# Side-chain swaps in a nanobody against a DUF2642 protein

Target, a DUF2642 domain-containing protein from Bacillota (possibly a single domain of it): MPWQEKIRFLIGQPVGISLTNGQGTSGVLCGTSDRKVLVIEYMYQDQFAMKQYDFYMIQDINGFPPCHNQQPLY

Starting nanobody: QVQLQESGGGLEQPGGSLRLSCATSGVILTLLLVGWYRQAPGKQRELVATFVKDDRIIYADFVEGRFTISRDNAKNTVYLQMNGLRPEDTAVYYCHALELDSDSLEVTDYWGQGTQVTVSS

Predicted structure:
């Protein structure tokens, strides 16, 4: 899966994850365990949780560009 | 294998303070995560604060600036300074570490035994 090669560069960073069911999530990427991707996600009412997603549930994983390095054109 | 031992819990009054310590058998700088979770009776275990890699810190929103996570790398010890304690902070507090194998990208969780924090109502 092409996104698996990205994990090495995204560990410890905020990421967006697109799921095969068409939904998405975001959080801090923590690595893998037992063919699951682990993410610290923000939940309702000021809580964070470690969530696990089977590799088969994942369509893609992407980082976010830094906001401070973007310059407006016009 | 990383071993974690918490200390510093106890009974406090509202507005009081406690400092939790977690001694680790590993080198803290090699851990992907090291920090604190808590669990009140009948509730799910929830993140309080954690270091991510060397320098990023995540605090749960309920901390509201009252708790500060810190570490002493020479002693391989992580601390949680808890100020402005409230009855809602009553829980067992667990030290947690996540070790990353850089070759396989597999992670392993390690948990301490927990230390009880009780804030009187």
């Amino acid at each position: 899966m092409p996104w698996q090669e990205k994990i090495r560069f995204l560990i410890g960073q905020p990421v967006g994850i697109s799921l095969t069911n068409g939904q998405g999530t975001s959080g801090v990427l923590c690595g893998t365990s037992d063919r699951k991707v682990l993410v610290i996600e923000y939940m309702y009412q000021d809580q964070f949780a470690m969530k696990q997603y089977d590799f088969y549930m994942i369509q893609d994983i992407n980082g976010f560009p830094p906001c401070h390095n973007q310059q407006p054109l016009y | 294998q990383v071993q974690l031992q918490e200390s510093g819990g106890g009974l406090e009054q509202p507005g009081g303070s406690l400092r939790l310590s977690c001694a680790t058998s590993g080198v803290i700088l090699t851990l992907l995560l090291v920090g604190w979770y808590r669990q009140a009776p009948g509730k799910q275990r929830e993140l309080v604060a954690t270091f991510v890699k060397d320098d990023r810190i995540i605090y749960a929103d309920f901390v509201e600036g009252r708790f500060t996570i810190s570490r002493d790398n020479a002693k391989n010890t992580v601390y949680l300074q808890m100020n402005g304690l409230r009855p809602e902070d009553t829980a067992v507090y667990y030290c947690h570490a996540l070790e990353l194998d850089s070759d396989s990208l597999e992670v392993t969780d390690y948990w301490g035994q927990g230390t009880q924090v009780t804030v009187s109502s």

The site spans the target's helical Ile7 and Arg8, loop residues such as Ile11 and Asp46, and strand residues including Val28, Cys30, Thr32, Ile40 and Phe48. Numbering runs sequentially along each chain, not by an antibody scheme.

All structures and effects here come from computation, with nothing measured by experiment. Each mutant carries swaps in the nanobody and is compared with the parent, the best design so far. The first parent is the starting nanobody, which has no reliably modelled position on the target.

## The CDR3 loop

What does Leu105Trp in CDR3 do?

Prediction: The swap is predicted to diminish binding. Neither parent nor mutant docks convincingly, so the comparison is uncertain and contacts cannot explain it.

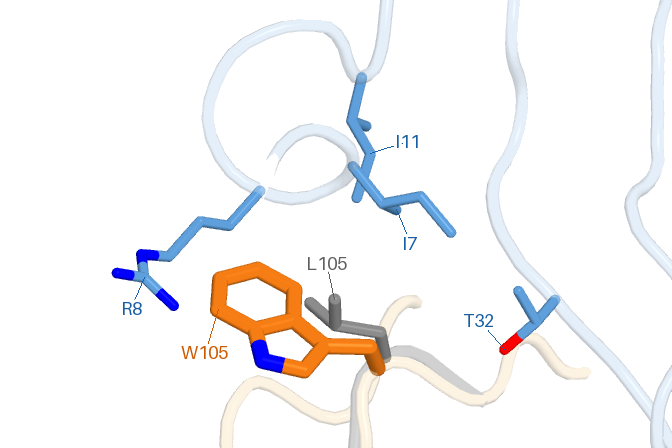
Leu105Trp near target Ile7, Arg8, Ile11 and Thr32, with the old side chain gray, the new one orange and target residues blue. Here and below, any dashes link polar atoms that lie close in one sampled model; the text counts only contacts that most of the models share.

How does nearby Asp103Ser fare?

Prediction: Predicted affinity is lower. A negative charge is removed, but with both placements uncertain, the cause is unknown.

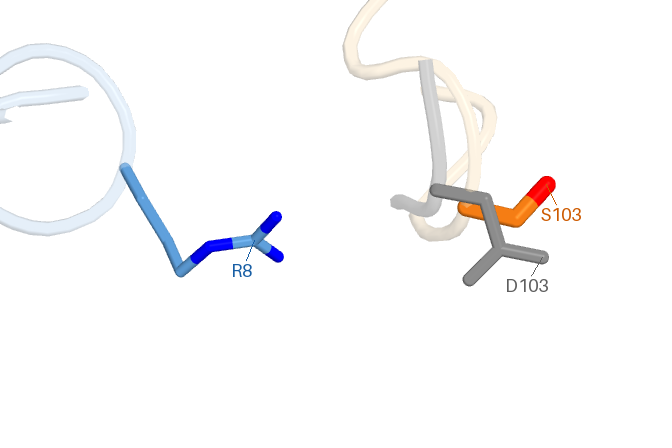
Asp103Ser near target Arg8.

What about Ser102Trp, one position earlier?

Prediction: Predicted binding is improved, and this mutant becomes the parent. A well-defined complex appears, with Trp102 resting against target Arg8 and Ile11 and a backbone hydrogen bond linking it to Arg8. The broad indole ring probably anchors the loop by covering nonpolar surface that serine cannot.

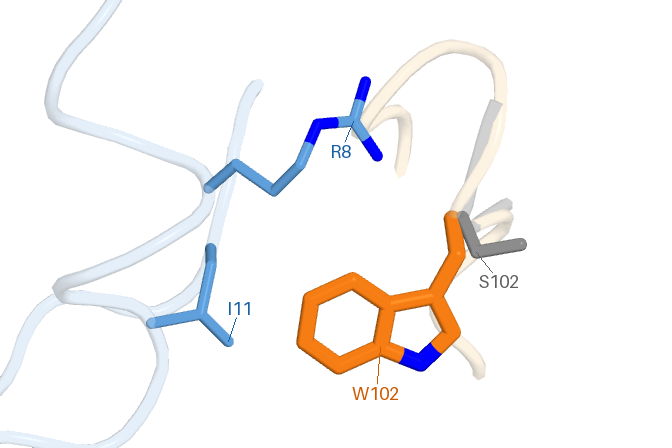
Ser102Trp with target Arg8 and Ile11.

## CDR3 with the other loops

What follows from Leu32Phe in CDR1 with Leu98Phe, Leu100Val and Leu105Trp in CDR3?

Prediction: Predicted affinity falls sharply, and the docking becomes unreliable. In the parent, Leu32 lies against target Ile11 and Cys30, Leu98 grazes target Cys30 and Met50, Leu100 meets target Ile11, and Leu105 covers target Ile7 and Arg8. The aromatic rings may crowd this patch, though no single swap can be blamed.

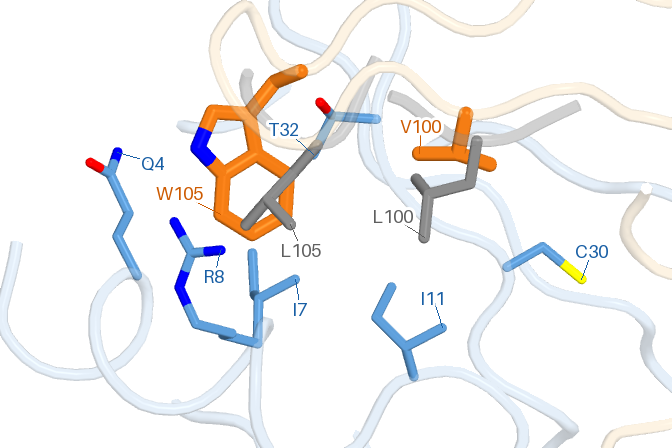
Leu105Trp and Leu100Val laid onto the parent's pose, near target Ile7, Arg8, Ile11 and Thr32.

What happens with Arg56Tyr in CDR2 plus Leu105Gly and Glu106Leu?

Prediction: The mutant is predicted to bind far more weakly, with no dependable placement. The parent's Arg56 hydrogen-bonds to the backbone of target Gly12, and its Glu106 to target Thr32 and the Asp34 backbone. Replacing both polar side chains while stripping the leucine from 105 plausibly removes several supports at once.

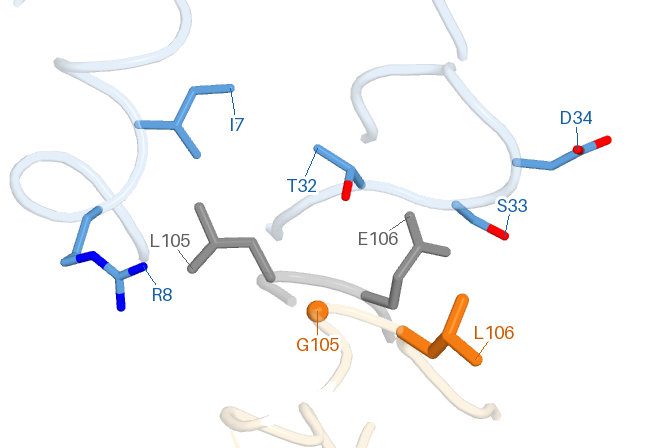
Leu105Gly and Glu106Leu laid onto the parent's pose, near target Ile7, Arg8, Thr32 and Asp34.

How do Thr30Asp in CDR1, Tyr59Met in CDR2 and Leu105Val fare together?

Prediction: Predicted affinity rises substantially, and all three swaps carry forward. Val105 keeps the leucine's packing and its backbone hydrogen bonds with target Thr32, and also reaches target Ile11. Position 30 makes no lasting contact, and position 59 still only brushes target Phe48.

Elsewhere, hydrogen bonds form from nanobody Glu46 to target Gln47, from Asp61 to target Asp46 through their backbones, and from Asp103 to target Arg8. Glu106 loses touch with target Ser33 and Asp34. Valine's compact, strand-favoring shape may help, but its share is not isolated.

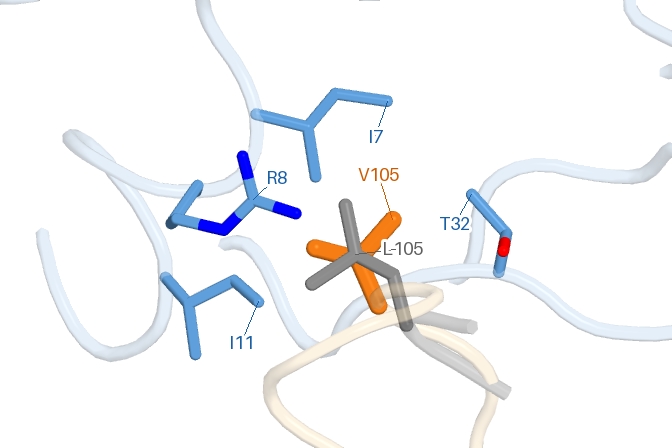
Leu105Val with target Ile7, Arg8, Ile11 and Thr32.

## CDR3 beside the target strand

What is the effect of Ser104Leu, Glu106Lys and Val107Leu?

Prediction: Predicted binding is greatly reduced, and the complex is no longer well defined. In the parent, Ser104 skims target Arg8 and Thr32, Glu106 hydrogen-bonds to that threonine, and Val107 pairs with its backbone. Charge reversal or added bulk could disturb this strand-like pairing.

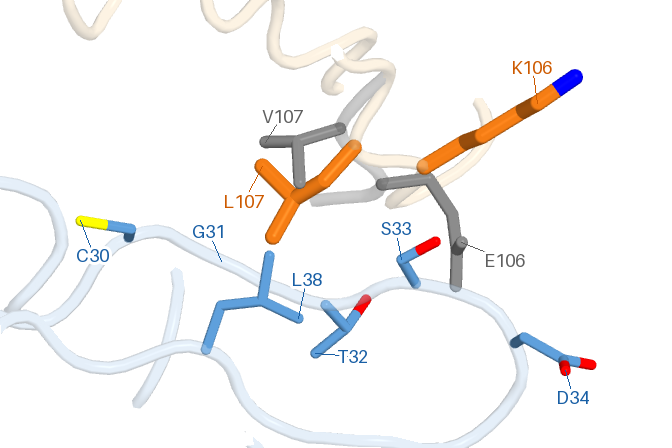
Val107Leu and Glu106Lys laid onto the parent's pose, near target Cys30, Thr32, Asp34 and Leu38.

And Arg56Lys, Trp102Ile, Glu106Lys and Val107Ile?

Prediction: These swaps are predicted to diminish binding severely, leaving the docking uncertain. They alter the residue against target Pro14, remove the ring on target Arg8 and Ile11, and change the side chains at 106 and 107 beside target Thr32. Their separate effects are unresolved.

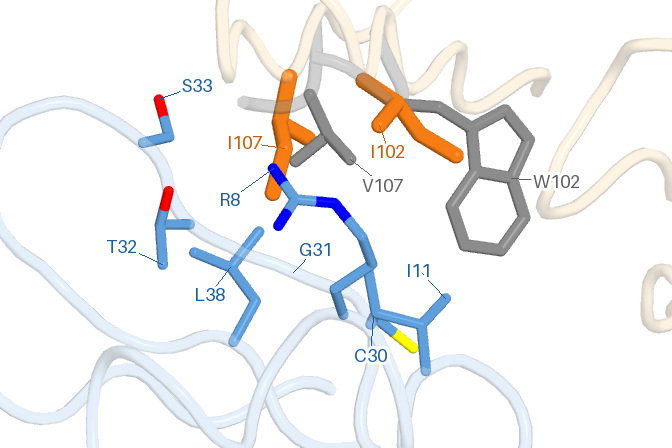
Val107Ile and Trp102Ile laid onto the parent's pose, near target Arg8, Ile11, Thr32 and Leu38.

## Around CDR1

What comes of Leu32Pro with Lys53Glu in CDR2 and Leu98Gly in CDR3?

Prediction: Predicted affinity is much lower, with no trustworthy placement. The parent's Leu32 sits on target Ile11 and Cys30, while Lys53 and Leu98 make only glancing contacts. Proline and glycine may reshape the loops as well as removing leucine packing.

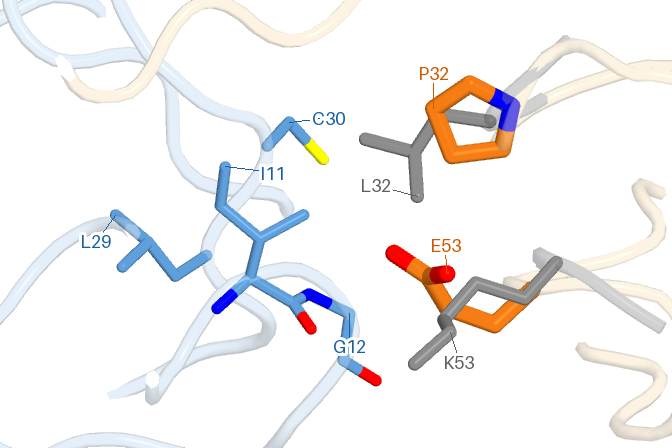
Leu32Pro and Lys53Glu laid onto the parent's pose, near target Ile11, Gly12 and Cys30.

What does Leu32Asn do alone?

Prediction: It is predicted to bind much more weakly, and the model no longer settles on a complex. Asparagine is close to leucine in size but polar, which suggests that target Ile11 and Cys30 favor a nonpolar partner.

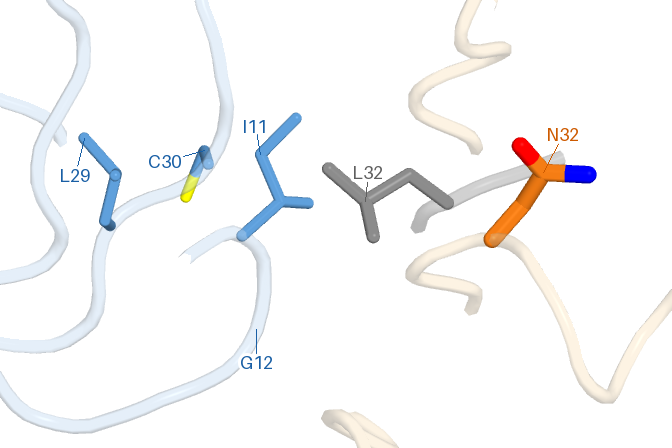
Leu32Asn near target Ile11, Gly12 and Cys30.

How about Leu32Gln, Val52Tyr in CDR2, Leu100Met and Asp103Thr?

Prediction: Predicted affinity falls steeply, and the placement becomes doubtful. The parent's Leu32 and Leu100 both touch target Ile11, Val52 lies on target Gly12, and Asp103 hydrogen-bonds to target Arg8. An amide at 32 may again be at fault, but so may tyrosine's bulk or the other swaps.

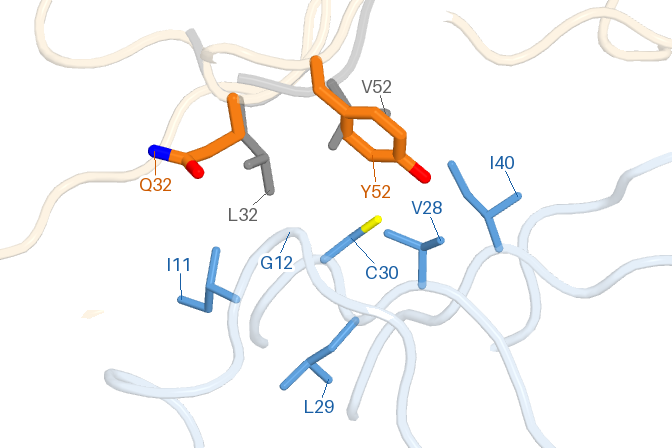
Val52Tyr and Leu32Gln laid onto the parent's pose, near target Ile11, Gly12, Val28 and Cys30.

What does Val34Met in CDR1 do?

Prediction: Predicted binding is strongly reduced. Neither side chain holds a contact with the target, so the cause may be indirect, perhaps altered packing within the nanobody.

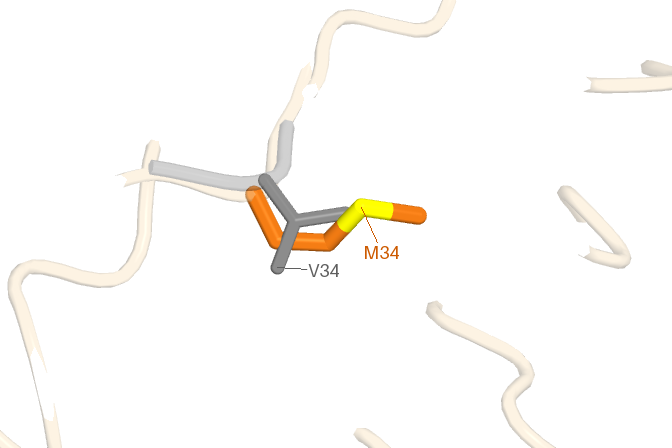
Val34Met, with no target residue close enough to be drawn.

## CDR3 and CDR2

What is the result of Glu106Arg in CDR3?

Prediction: Predicted affinity is far lower, and reliable docking is lost. The parent's glutamate rests on target Thr32 and hydrogen-bonds to it. Leucine, lysine and now arginine here all accompany large losses, suggesting a preference for an acidic hydrogen-bond acceptor.

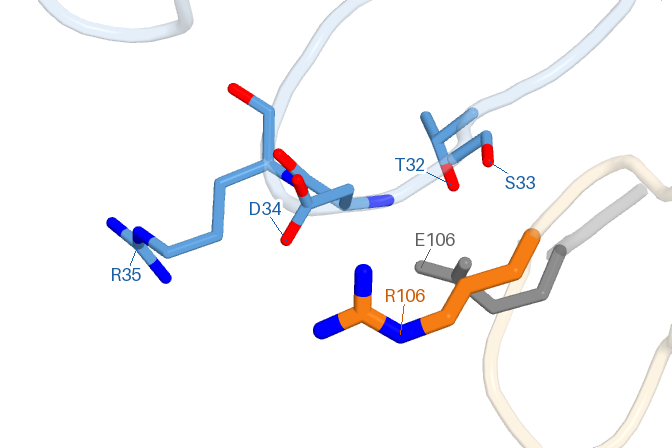
Glu106Arg laid onto the parent's pose, near target Thr32, Ser33, Asp34 and Arg35.

How does Ile58Val in CDR2 fare?

Prediction: The swap is predicted to diminish binding. Isoleucine spans target Val28, Ile40 and Phe48, whereas valine, one carbon smaller, keeps only Phe48. Arg56 and Glu106 gain hydrogen bonds to the target backbone, which apparently do not repay the lost hydrophobic packing.

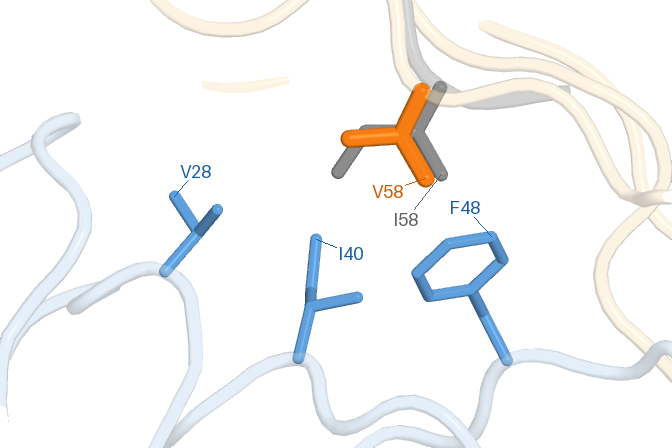
Ile58Val with target Val28, Ile40 and Phe48.

What about Leu32Tyr and Leu33Met in CDR1 with Val107Leu in CDR3?

Prediction: The mutant is predicted to bind far more weakly and has no clear placement. The parent's leucines together cover target Ile11, Cys30 and Ile40, and Val107 pairs with target Thr32. Larger or longer side chains may fit poorly, though none is tested alone here.

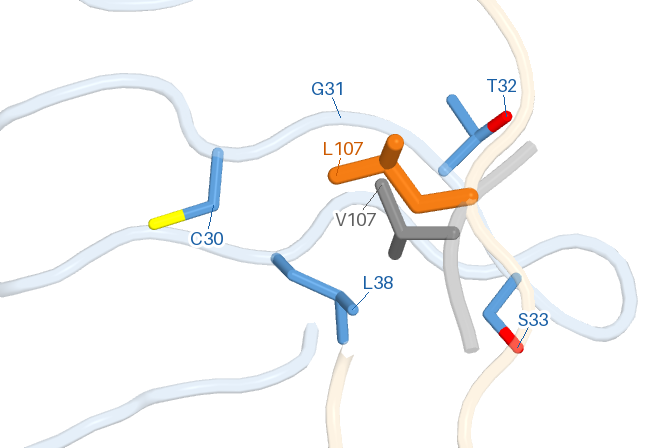
Val107Leu near target Cys30, Gly31, Thr32 and Leu38.

What does Asp103Glu in CDR3 do?

Prediction: Predicted affinity falls. Both the charge and the backbone hydrogen bond to target Arg8 are kept, so the contacts leave this loss unexplained.

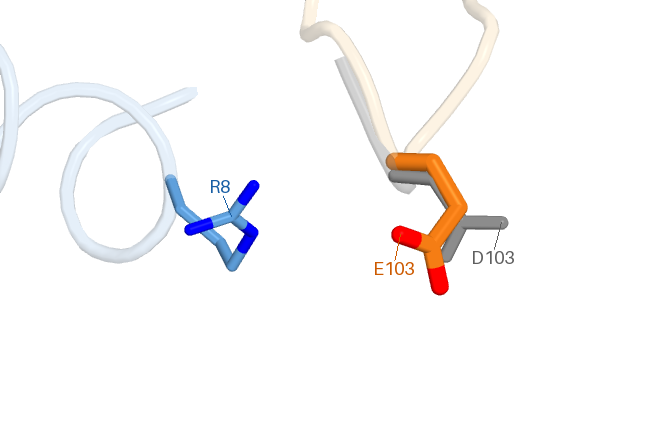
Asp103Glu with target Arg8.

## CDR1 and CDR2

What happens with Ile28Thr, Leu31Ile and Leu33Val in CDR1 plus Asp109Glu in CDR3?

Prediction: The set is predicted to boost binding, and it becomes the parent. Positions 28, 31 and 109 have no persistent target contact before or after. Leu33 lay against target Cys30 and Ile40, while Val33 only grazes Cys30. Meanwhile Val52 and Arg56 gain packing on target Val28, and Arg56 hydrogen-bonds to the backbone of target Gly12. CDR2 may be seating better, but no one swap can take the credit.

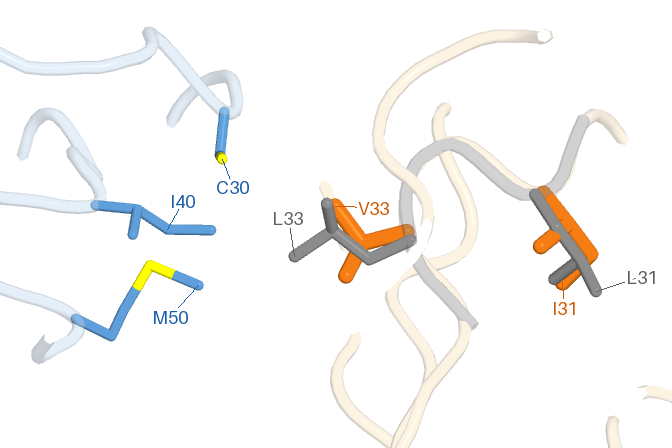
Leu33Val and Leu31Ile near target Cys30, Ile40 and Met50.

What follows from Leu32Ser with Ile58Leu and Met59Tyr?

Prediction: Predicted binding is reduced. Ser32 gives up target Ile11 and only skims Cys30. Leu58 keeps isoleucine's partners, and position 59 still brushes target Phe48. Lys53 and Leu98 gain packing on target Ile11 and Cys30 respectively, while Val52 leaves target Gly12 and Arg56 leaves target Val28. Lost packing at 32 is a plausible cause, though not an isolated one.

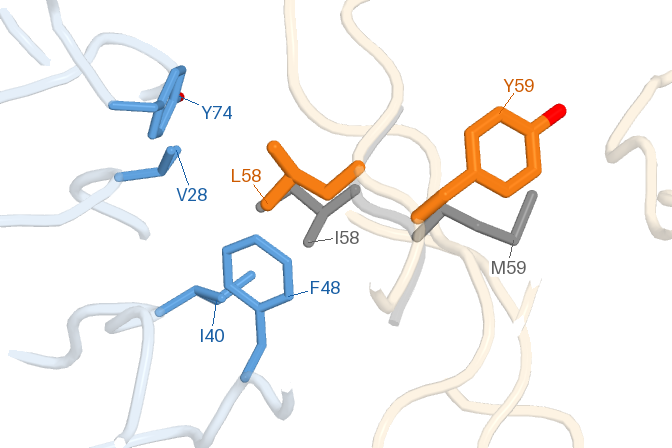
Ile58Leu and Met59Tyr near target Val28, Ile40 and Phe48.

## The whole interface

The best design carries Ile28Thr, Thr30Asp, Leu31Ile, Leu33Val, Tyr59Met, Ser102Trp, Leu105Val and Asp109Glu. Its interface is modelled with confidence, and its predicted affinity is far higher than at the start.

Final nanobody: QVQLQESGGGLEQPGGSLRLSCATSGVTLDILVVGWYRQAPGKQRELVATFVKDDRIIMADFVEGRFTISRDNAKNTVYLQMNGLRPEDTAVYYCHALELDWDSVEVTEYWGQGTQVTVSS

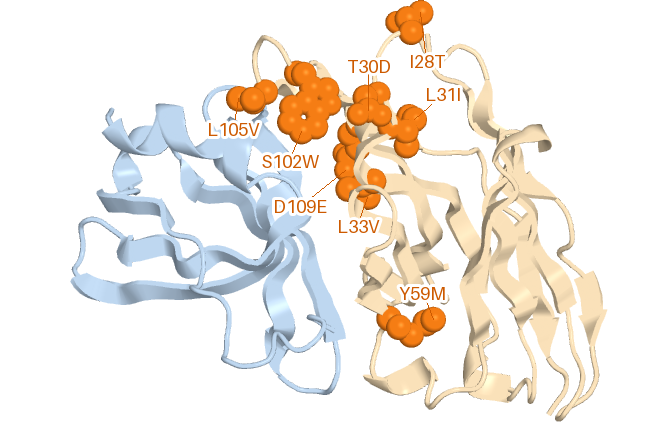
The final complex, with the target pale blue, the nanobody pale orange and side chains that differ from the start as orange spheres.

The predictions favor nonpolar cover for target Ile7, Arg8, Ile11 and Cys30: a large aromatic at nanobody position 102, leucine at 32 and 100, and compact valine at 105. They favor backbone pairing of positions 105 and 107 with target Thr32, with glutamate at 106 hydrogen-bonding alongside. In CDR2, position 58 should be hydrophobic and large enough to span target Val28, Ile40 and Phe48, while Val52 and Arg56 cover target Gly12 and Val28. Framework Glu46, Leu47 and Asp61 extend the interface to target Gln47, Phe48 and Asp46, respectively.

The predictions argue against polar residues at 32, positive charge at 106, tryptophan at 105 and shrinking 58. They also favor keeping Asp103 and Val34, where even modest swaps lower predicted affinity without an evident change in their contacts.